Student: The site features a tryptophan on one of the target's strands, beside a helix and a long loop. The target is a Rid family hydrolase from Maricaulaceae: MKEGPHIWVSGTVAVGEDGQPFAPGDMEAQTRRCLEIIEAALKKLGADMRHVRRTRVFVTDMSAEAQAAFARAHSAVFGDCPPASALYGISALAGPDFLVEVEADAYLAADA

The starting minibinder has 72 residues: SEFEFQDLDKLGKRWYSVIAEVKDGDETSFVIRNIMFLSKDGEEPTEEEVIEFAKEYVESRGFDSLASVIKN

The predicted pose of the binder on its target:
Amino acid sequence: MKEGPHIWVSGTVAVGEDGQPFAPGDMEAQTRRCLEIIEAALKKLGADMRHVRRTRVFVTDMSAEAQAAFARAHSAVFGDCPPASALYGISALAGPDFLVEVEADAYLAADA
Amino acid sequence: SEFEFQDLDKLGKRWYSVIAEVKDGDETSFVIRNIMFLSKDGEEPTEEEVIEFAKEYVESRGFDSLASVIKN
């Protein structure tokens, strides 16, 4: 059977190990942190970032500088295995120091 | 009284990824939810408290079972 589990990762914000927003004001660092948290969850299930098929990304800053910062972090992780992706500008996240939230869908083939 | 006006940025916030299993016949899927466990006095919950909360959360959302929990 080539069917494996679908993995649905709810929106993930850049929370630090101390429970506070990670790297306030830094879109690139926060995007990397979101993807790090997602990766940890996928690895628990025997998957990794190469199994991500879609990301949806929500940001509170759509300036050209912020979009470039987001893109650097996102492509560093997915450059050789890009998912379907969308970037959305929104008014707010769970707290004022969170700049980005990432939602991911992954699929793990049964023999992969 | 233990109640006081508080700044949320000063509260002990503990973030966990709760990995839930969902079954539909022979199909298995997983839902990962990021949950903040907020302690009134900033104390970190014990591992047992986190697991108990995660199981209750999974059951309350109609997921089939708790697969794992990760402290973030």

How do they meet?

Tutor: All structures and outcomes here are computed, not measured. The binder's third strand pairs with the target from His6 through Trp8 to Ser10. Neighboring binder strands cover the target helix around Ala41 and the loop around Val15. Each step mutates the template, the best binder so far.

Student: What does Asn72→Trp do?

Tutor: It ranks lower. The binder's terminal asparagine touches target Ile37 and hydrogen-bonds through its backbone to target Arg33. Tryptophan spreads over target Val15, Arg33, Ile37 and Ala40, but that bond disappears, as does one from binder Asn34 to target Gly11. The extra surface apparently does not compensate.

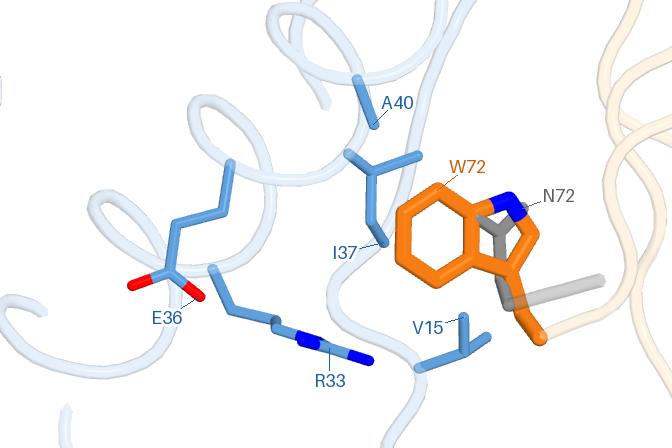
Asn72→Trp near target Val15, Arg33, Ile37 and Ala40, with the old side chain gray, the new one orange and target residues blue. Each close-up shows one of several predicted models, with close polar atoms joined by dashes; only those that persist from model to model count as bonds in the text.

Student: And Val31→Phe?

Tutor: The ranking is essentially unchanged, so valine stays. Both side chains rest on target Trp8, and the ring finds no new partner.

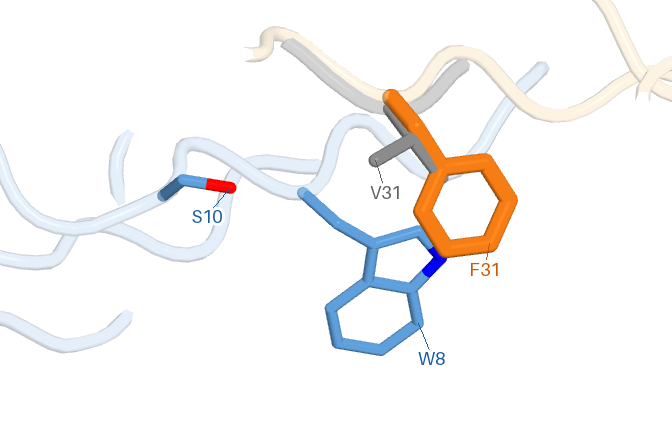
Val31→Phe with target Trp8 and Ser10.

Student: How about Phe30→Tyr?

Tutor: It is computed to be favorable and enters the template. Either ring lies against target Pro5, Ile7 and Leu45, while the backbone pairs with His6 and Trp8. The hydroxyl has no evident partner, so the contacts leave the gain unexplained.

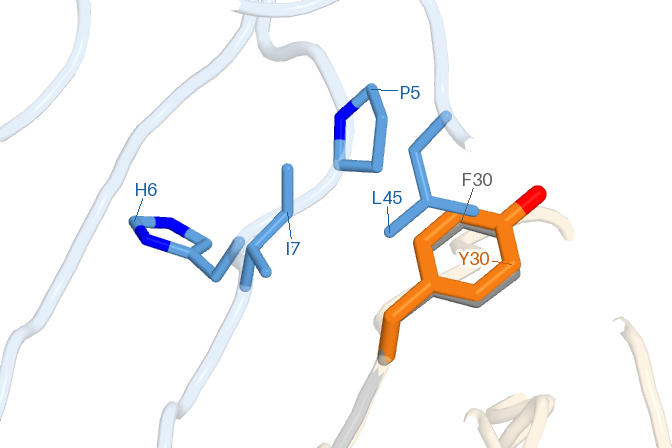
Phe30→Tyr with target Pro5, His6, Ile7 and Leu45.

Student: What comes of Leu8→Pro/Leu11→Asn?

Tutor: The pair ranks higher, and both are kept. Neither loop leucine has a stable contact with the target. Proline just grazes target Asp18, and asparagine makes no lasting contact. Stiffening the loop or removing greasy side chains might help, but neither mutation can be credited alone.

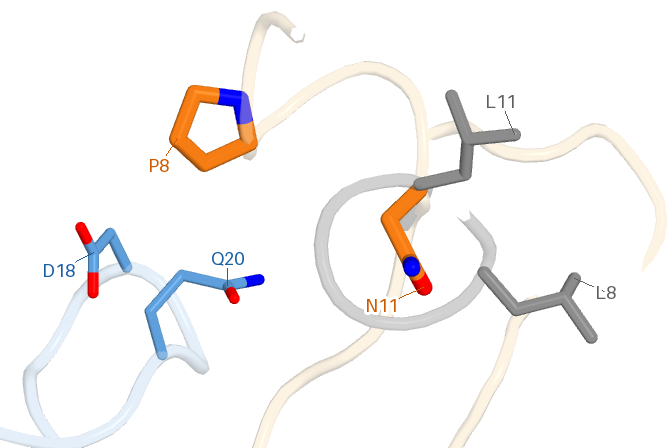
Leu8→Pro/Leu11→Asn near target Asp18 and Gln20, with the old binder laid onto the new pose.

Student: And Ile19→Leu/Ser68→Arg?

Tutor: That ranks far lower. In the template, binder Ile19 fits against target Ala41, Lys44 and Leu45, and binder Ser68 touches Lys44. The mutant has no reliable placement. Leucine's different branching could spoil the fit, or arginine could repel the lysine.

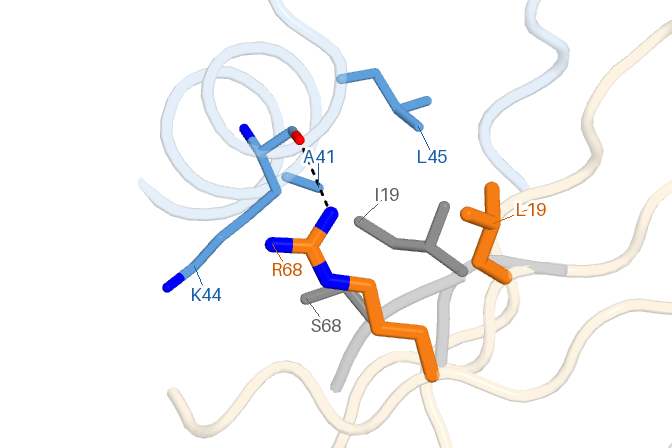
Ile19→Leu/Ser68→Arg with target Ala41, Lys44 and Leu45.

Student: Does Asp26→Asn matter?

Tutor: It comes out about level and is not adopted. Neither residue holds on to the target from this loop, so the charge seems unimportant.

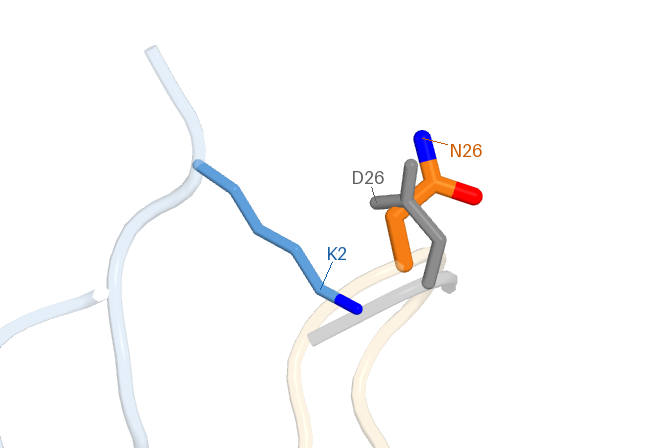
Asp26→Asn near target Lys2.

Student: What about Ile32→Lys?

Tutor: It is computed to be strongly unfavorable. Isoleucine nestles against target Val9 and Ala41 while its backbone bonds to Trp8 and Ser10. With lysine, the complex cannot be modelled confidently, probably because a charge lands in a nonpolar patch at the heart of the strand pairing.

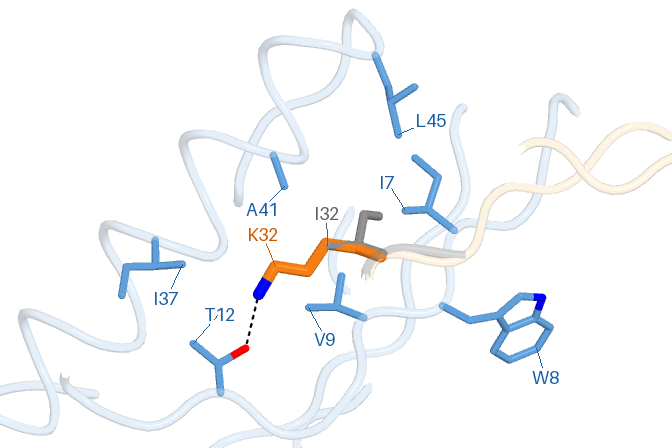
Ile32→Lys among target Ile7, Val9, Ile37 and Ala41.

Student: How does Asn72→Trp fare on the current template?

Tutor: Again it ranks lower. Asparagine here touches only target Ile37. Tryptophan adds target Val15, Arg33 and Ala40, and binder Ile70 also reaches Ala40, but binder Arg14 loses its hold on target Asp18. In both settings, bulk here seems to cost a hydrogen bond elsewhere.

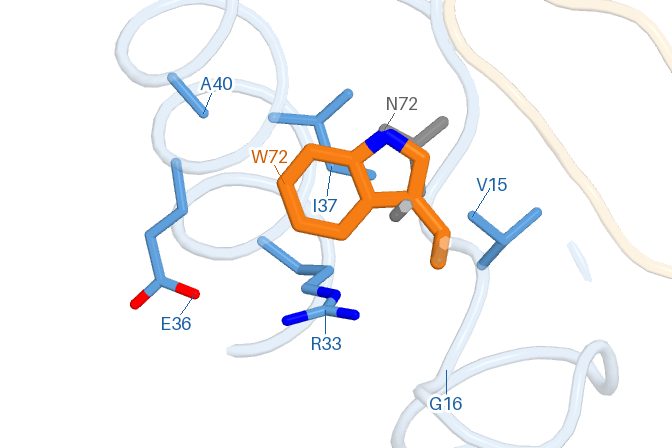
Asn72→Trp with target Val15, Arg33, Ile37 and Ala40.

Student: And Glu27→Lys?

Tutor: It is computed to be neutral, and glutamate remains. Reversing the charge removes a possible repulsion with target Glu3, but lysine only brushes that residue, perhaps too loosely to matter.

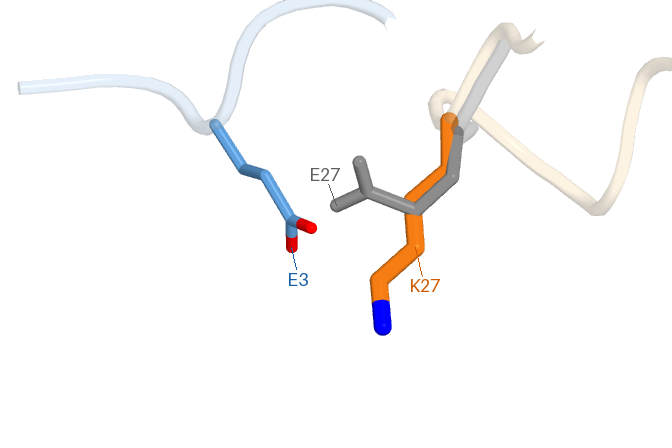
Glu27→Lys beside target Glu3.

Student: What happens with Ile32→Phe/Ser68→Asp?

Tutor: The design ranks much lower. No trustworthy pose remains to compare with isoleucine's fit on target Val9 and Ala41, or serine's on Lys44. A ring may be too large for position 32, though the aspartate could also be responsible.

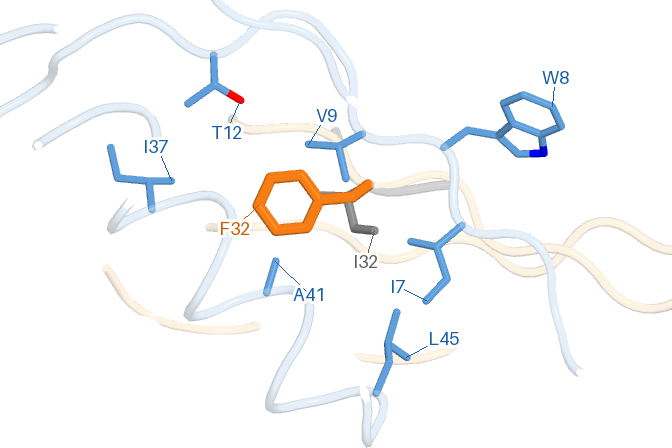
Ile32→Phe among target Ile7, Val9, Ile37 and Ala41.

Student: How about Trp15→Tyr?

Tutor: This is computed to be favorable and joins the template. Tryptophan lies on target Val15 and Gly19. Tyrosine instead contacts target Val13, Val15 and Ile37, and hydrogen-bonds to the Val13 backbone. Elsewhere, binder Ser1 pairs with target Gly11, binder Phe3 meets target Ala94, and binder Met36 meets target Val15. The smaller ring with its polar tip seems to seat the whole interface better.

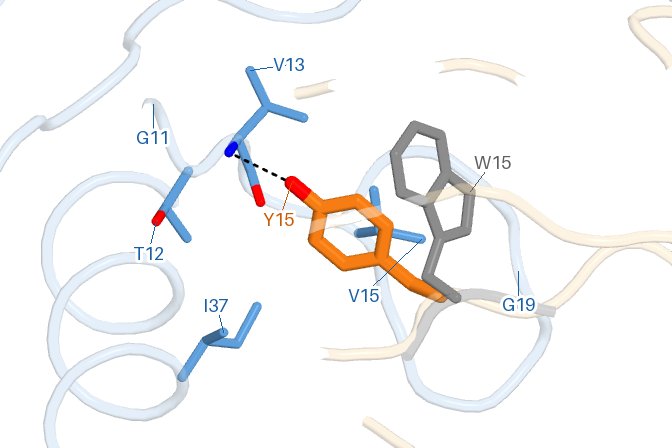
Trp15→Tyr with target Val13, Val15, Gly19 and Ile37.

Student: And Tyr15→Phe?

Tutor: It ranks far lower. Without the hydroxyl, the bond to target Val13 is gone and the ring sits on target Val15 and Gly19, as tryptophan did. Binder Met36 also leaves target Val15. This suggests that the hydroxyl, more than ring size, anchors tyrosine.

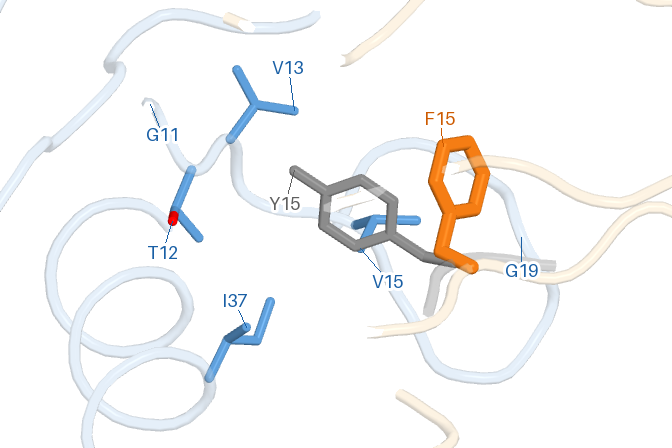
Tyr15→Phe with target Val13, Val15, Gly19 and Ile37.

Student: What does Ile19→Val/Arg33→His give?

Tutor: A strongly unfavorable prediction. The shorter valine keeps target Leu45 but no longer reaches Ala41 or Lys44. Histidine touches target Ser10 without arginine's hydrogen bond. Binder Tyr15 loses its bond to target Val13, and binder Ser1 and Phe3 lose their contacts with target Gly11 and Ala94. Either mutation could contribute.

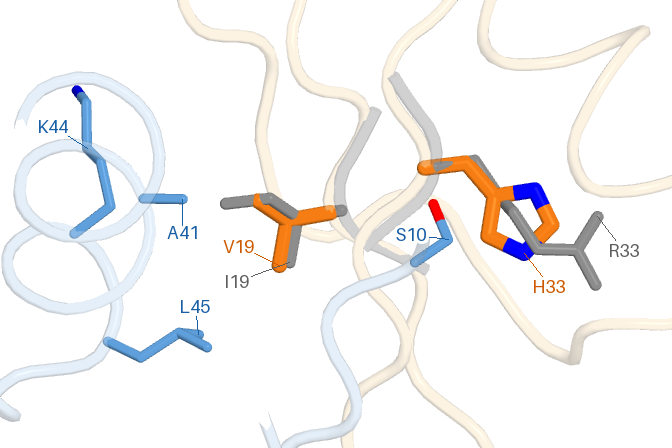
Ile19→Val/Arg33→His with target Ser10, Ala41, Lys44 and Leu45.

Student: And Lys10→Phe?

Tutor: That ranks much lower. Lysine only skims target Gln20, and phenylalanine finds no stable partner. Binder Arg14 and Met36 stop resting on target Asp18 and Val15, respectively. The effect may be indirect, through the shape of the binder's loop.

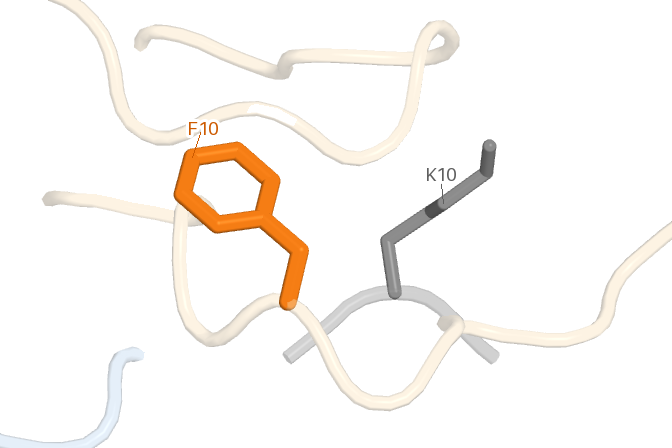
Lys10→Phe, with the old binder laid onto the new pose and no target residue close enough to draw.

Student: What about Lys10→Phe/Asp64→Thr?

Tutor: It ranks lower than the template, though less severely than Lys10→Phe alone. Phenylalanine again lacks a partner, and the bonds from binder Ser1 and Tyr15 to target Gly11 and Val13 vanish. Neither residue at binder position 64 engages the target, so the contacts do not explain the milder drop.

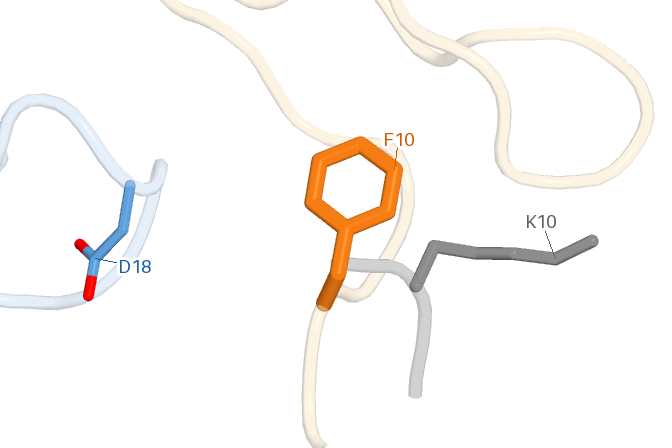
Lys10→Phe near target Asp18, with the old binder laid onto the new pose.

Student: How does Arg14→Lys fare?

Tutor: It is computed to be unfavorable. Arginine lies against target Asp18 and hydrogen-bonds to its backbone, whereas lysine bonds to the backbone of target Glu17. Both are positive, so arginine's reach and flat, bond-donating tip probably make the difference.

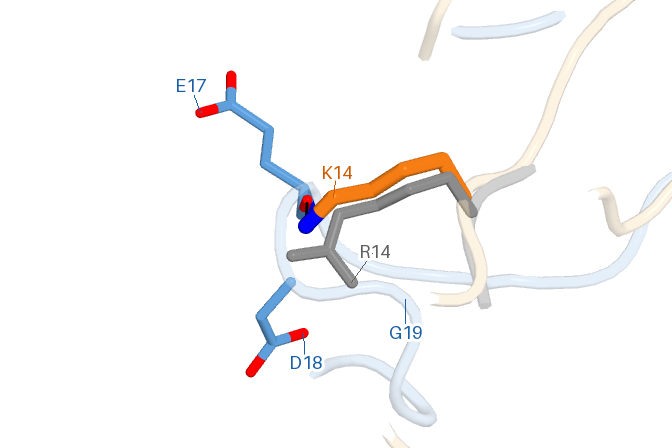
Arg14→Lys with target Glu17, Asp18 and Gly19.

Student: And Arg33→His/Ala67→Val?

Tutor: The pair ranks lower. Histidine again trades the hydrogen bond to target Ser10 for simple contact, while valine grazes target Leu45, which alanine does not engage. Binder Asn34 gains a backbone bond to Ser10, but the Ser1, Phe3 and Tyr15 losses seen with the earlier histidine design recur. That casts suspicion on histidine without isolating it.

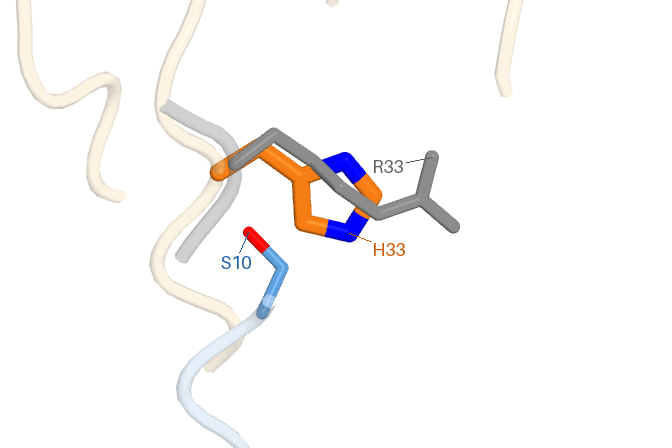
Arg33→His beside target Ser10.

Student: What does Ser68→Ala do?

Tutor: It ranks lower. Both residues touch target Lys44, yet with alanine the bonds from binder Ser1 and Tyr15 to target Gly11 and Val13 disappear. The local contact does not account for those distant changes.

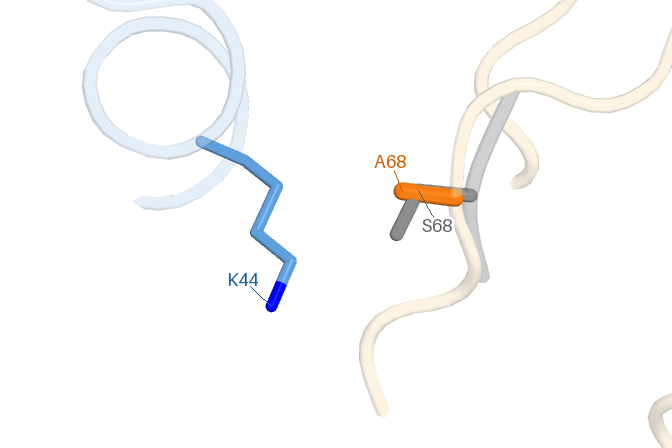
Ser68→Ala beside target Lys44.

Student: Which design is best overall?

Tutor: The one carrying Leu8→Pro/Leu11→Asn/Trp15→Tyr/Phe30→Tyr. It ranks far higher than the start and has a confidently predicted interface: SEFEFQDPDKNGKRYYSVIAEVKDGDETSYVIRNIMFLSKDGEEPTEEEVIEFAKEYVESRGFDSLASVIKN

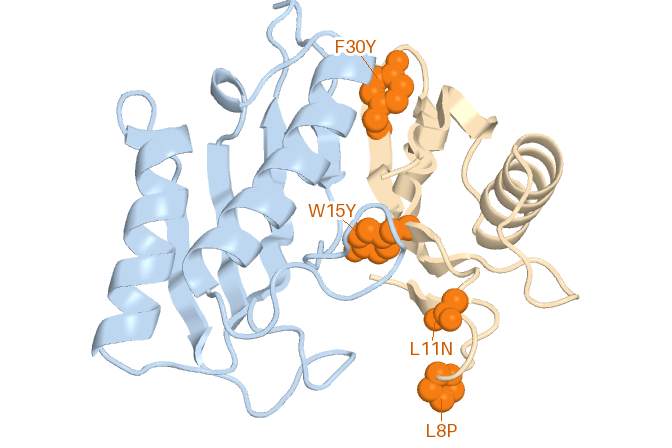
The final complex, with the target pale blue, the binder pale orange and side chains that differ from the start as orange spheres.

Student: So what does this target want from a binder?

Tutor: The predictions favor a strand paired with the target from His6 to Ser10. On that strand, they favor tyrosine at binder position 30 against target Pro5, Ile7 and Leu45, and isoleucine at 32 against target Val9 and Ala41. Valine at 31 suffices for target Trp8. At the target's loop, they favor tyrosine at 15, bonded to the Val13 backbone, and arginine at 14 against Asp18. Along the target's helix, the best design keeps binder Ile19 and the small, polar Ser68. It also keeps binder Arg33, bonded to target Ser10, although the evidence for Ile19 and Arg33 comes only from paired mutations. Binder Pro8 and Asn11 are likewise favored as a pair.

The predictions argue against lysine at 32, tryptophan at 72, phenylalanine at 10 and losing the hydroxyl at 15 or 68. Overall, they favor snug nonpolar packing and well-placed hydrogen bonds to the target's backbone over added bulk.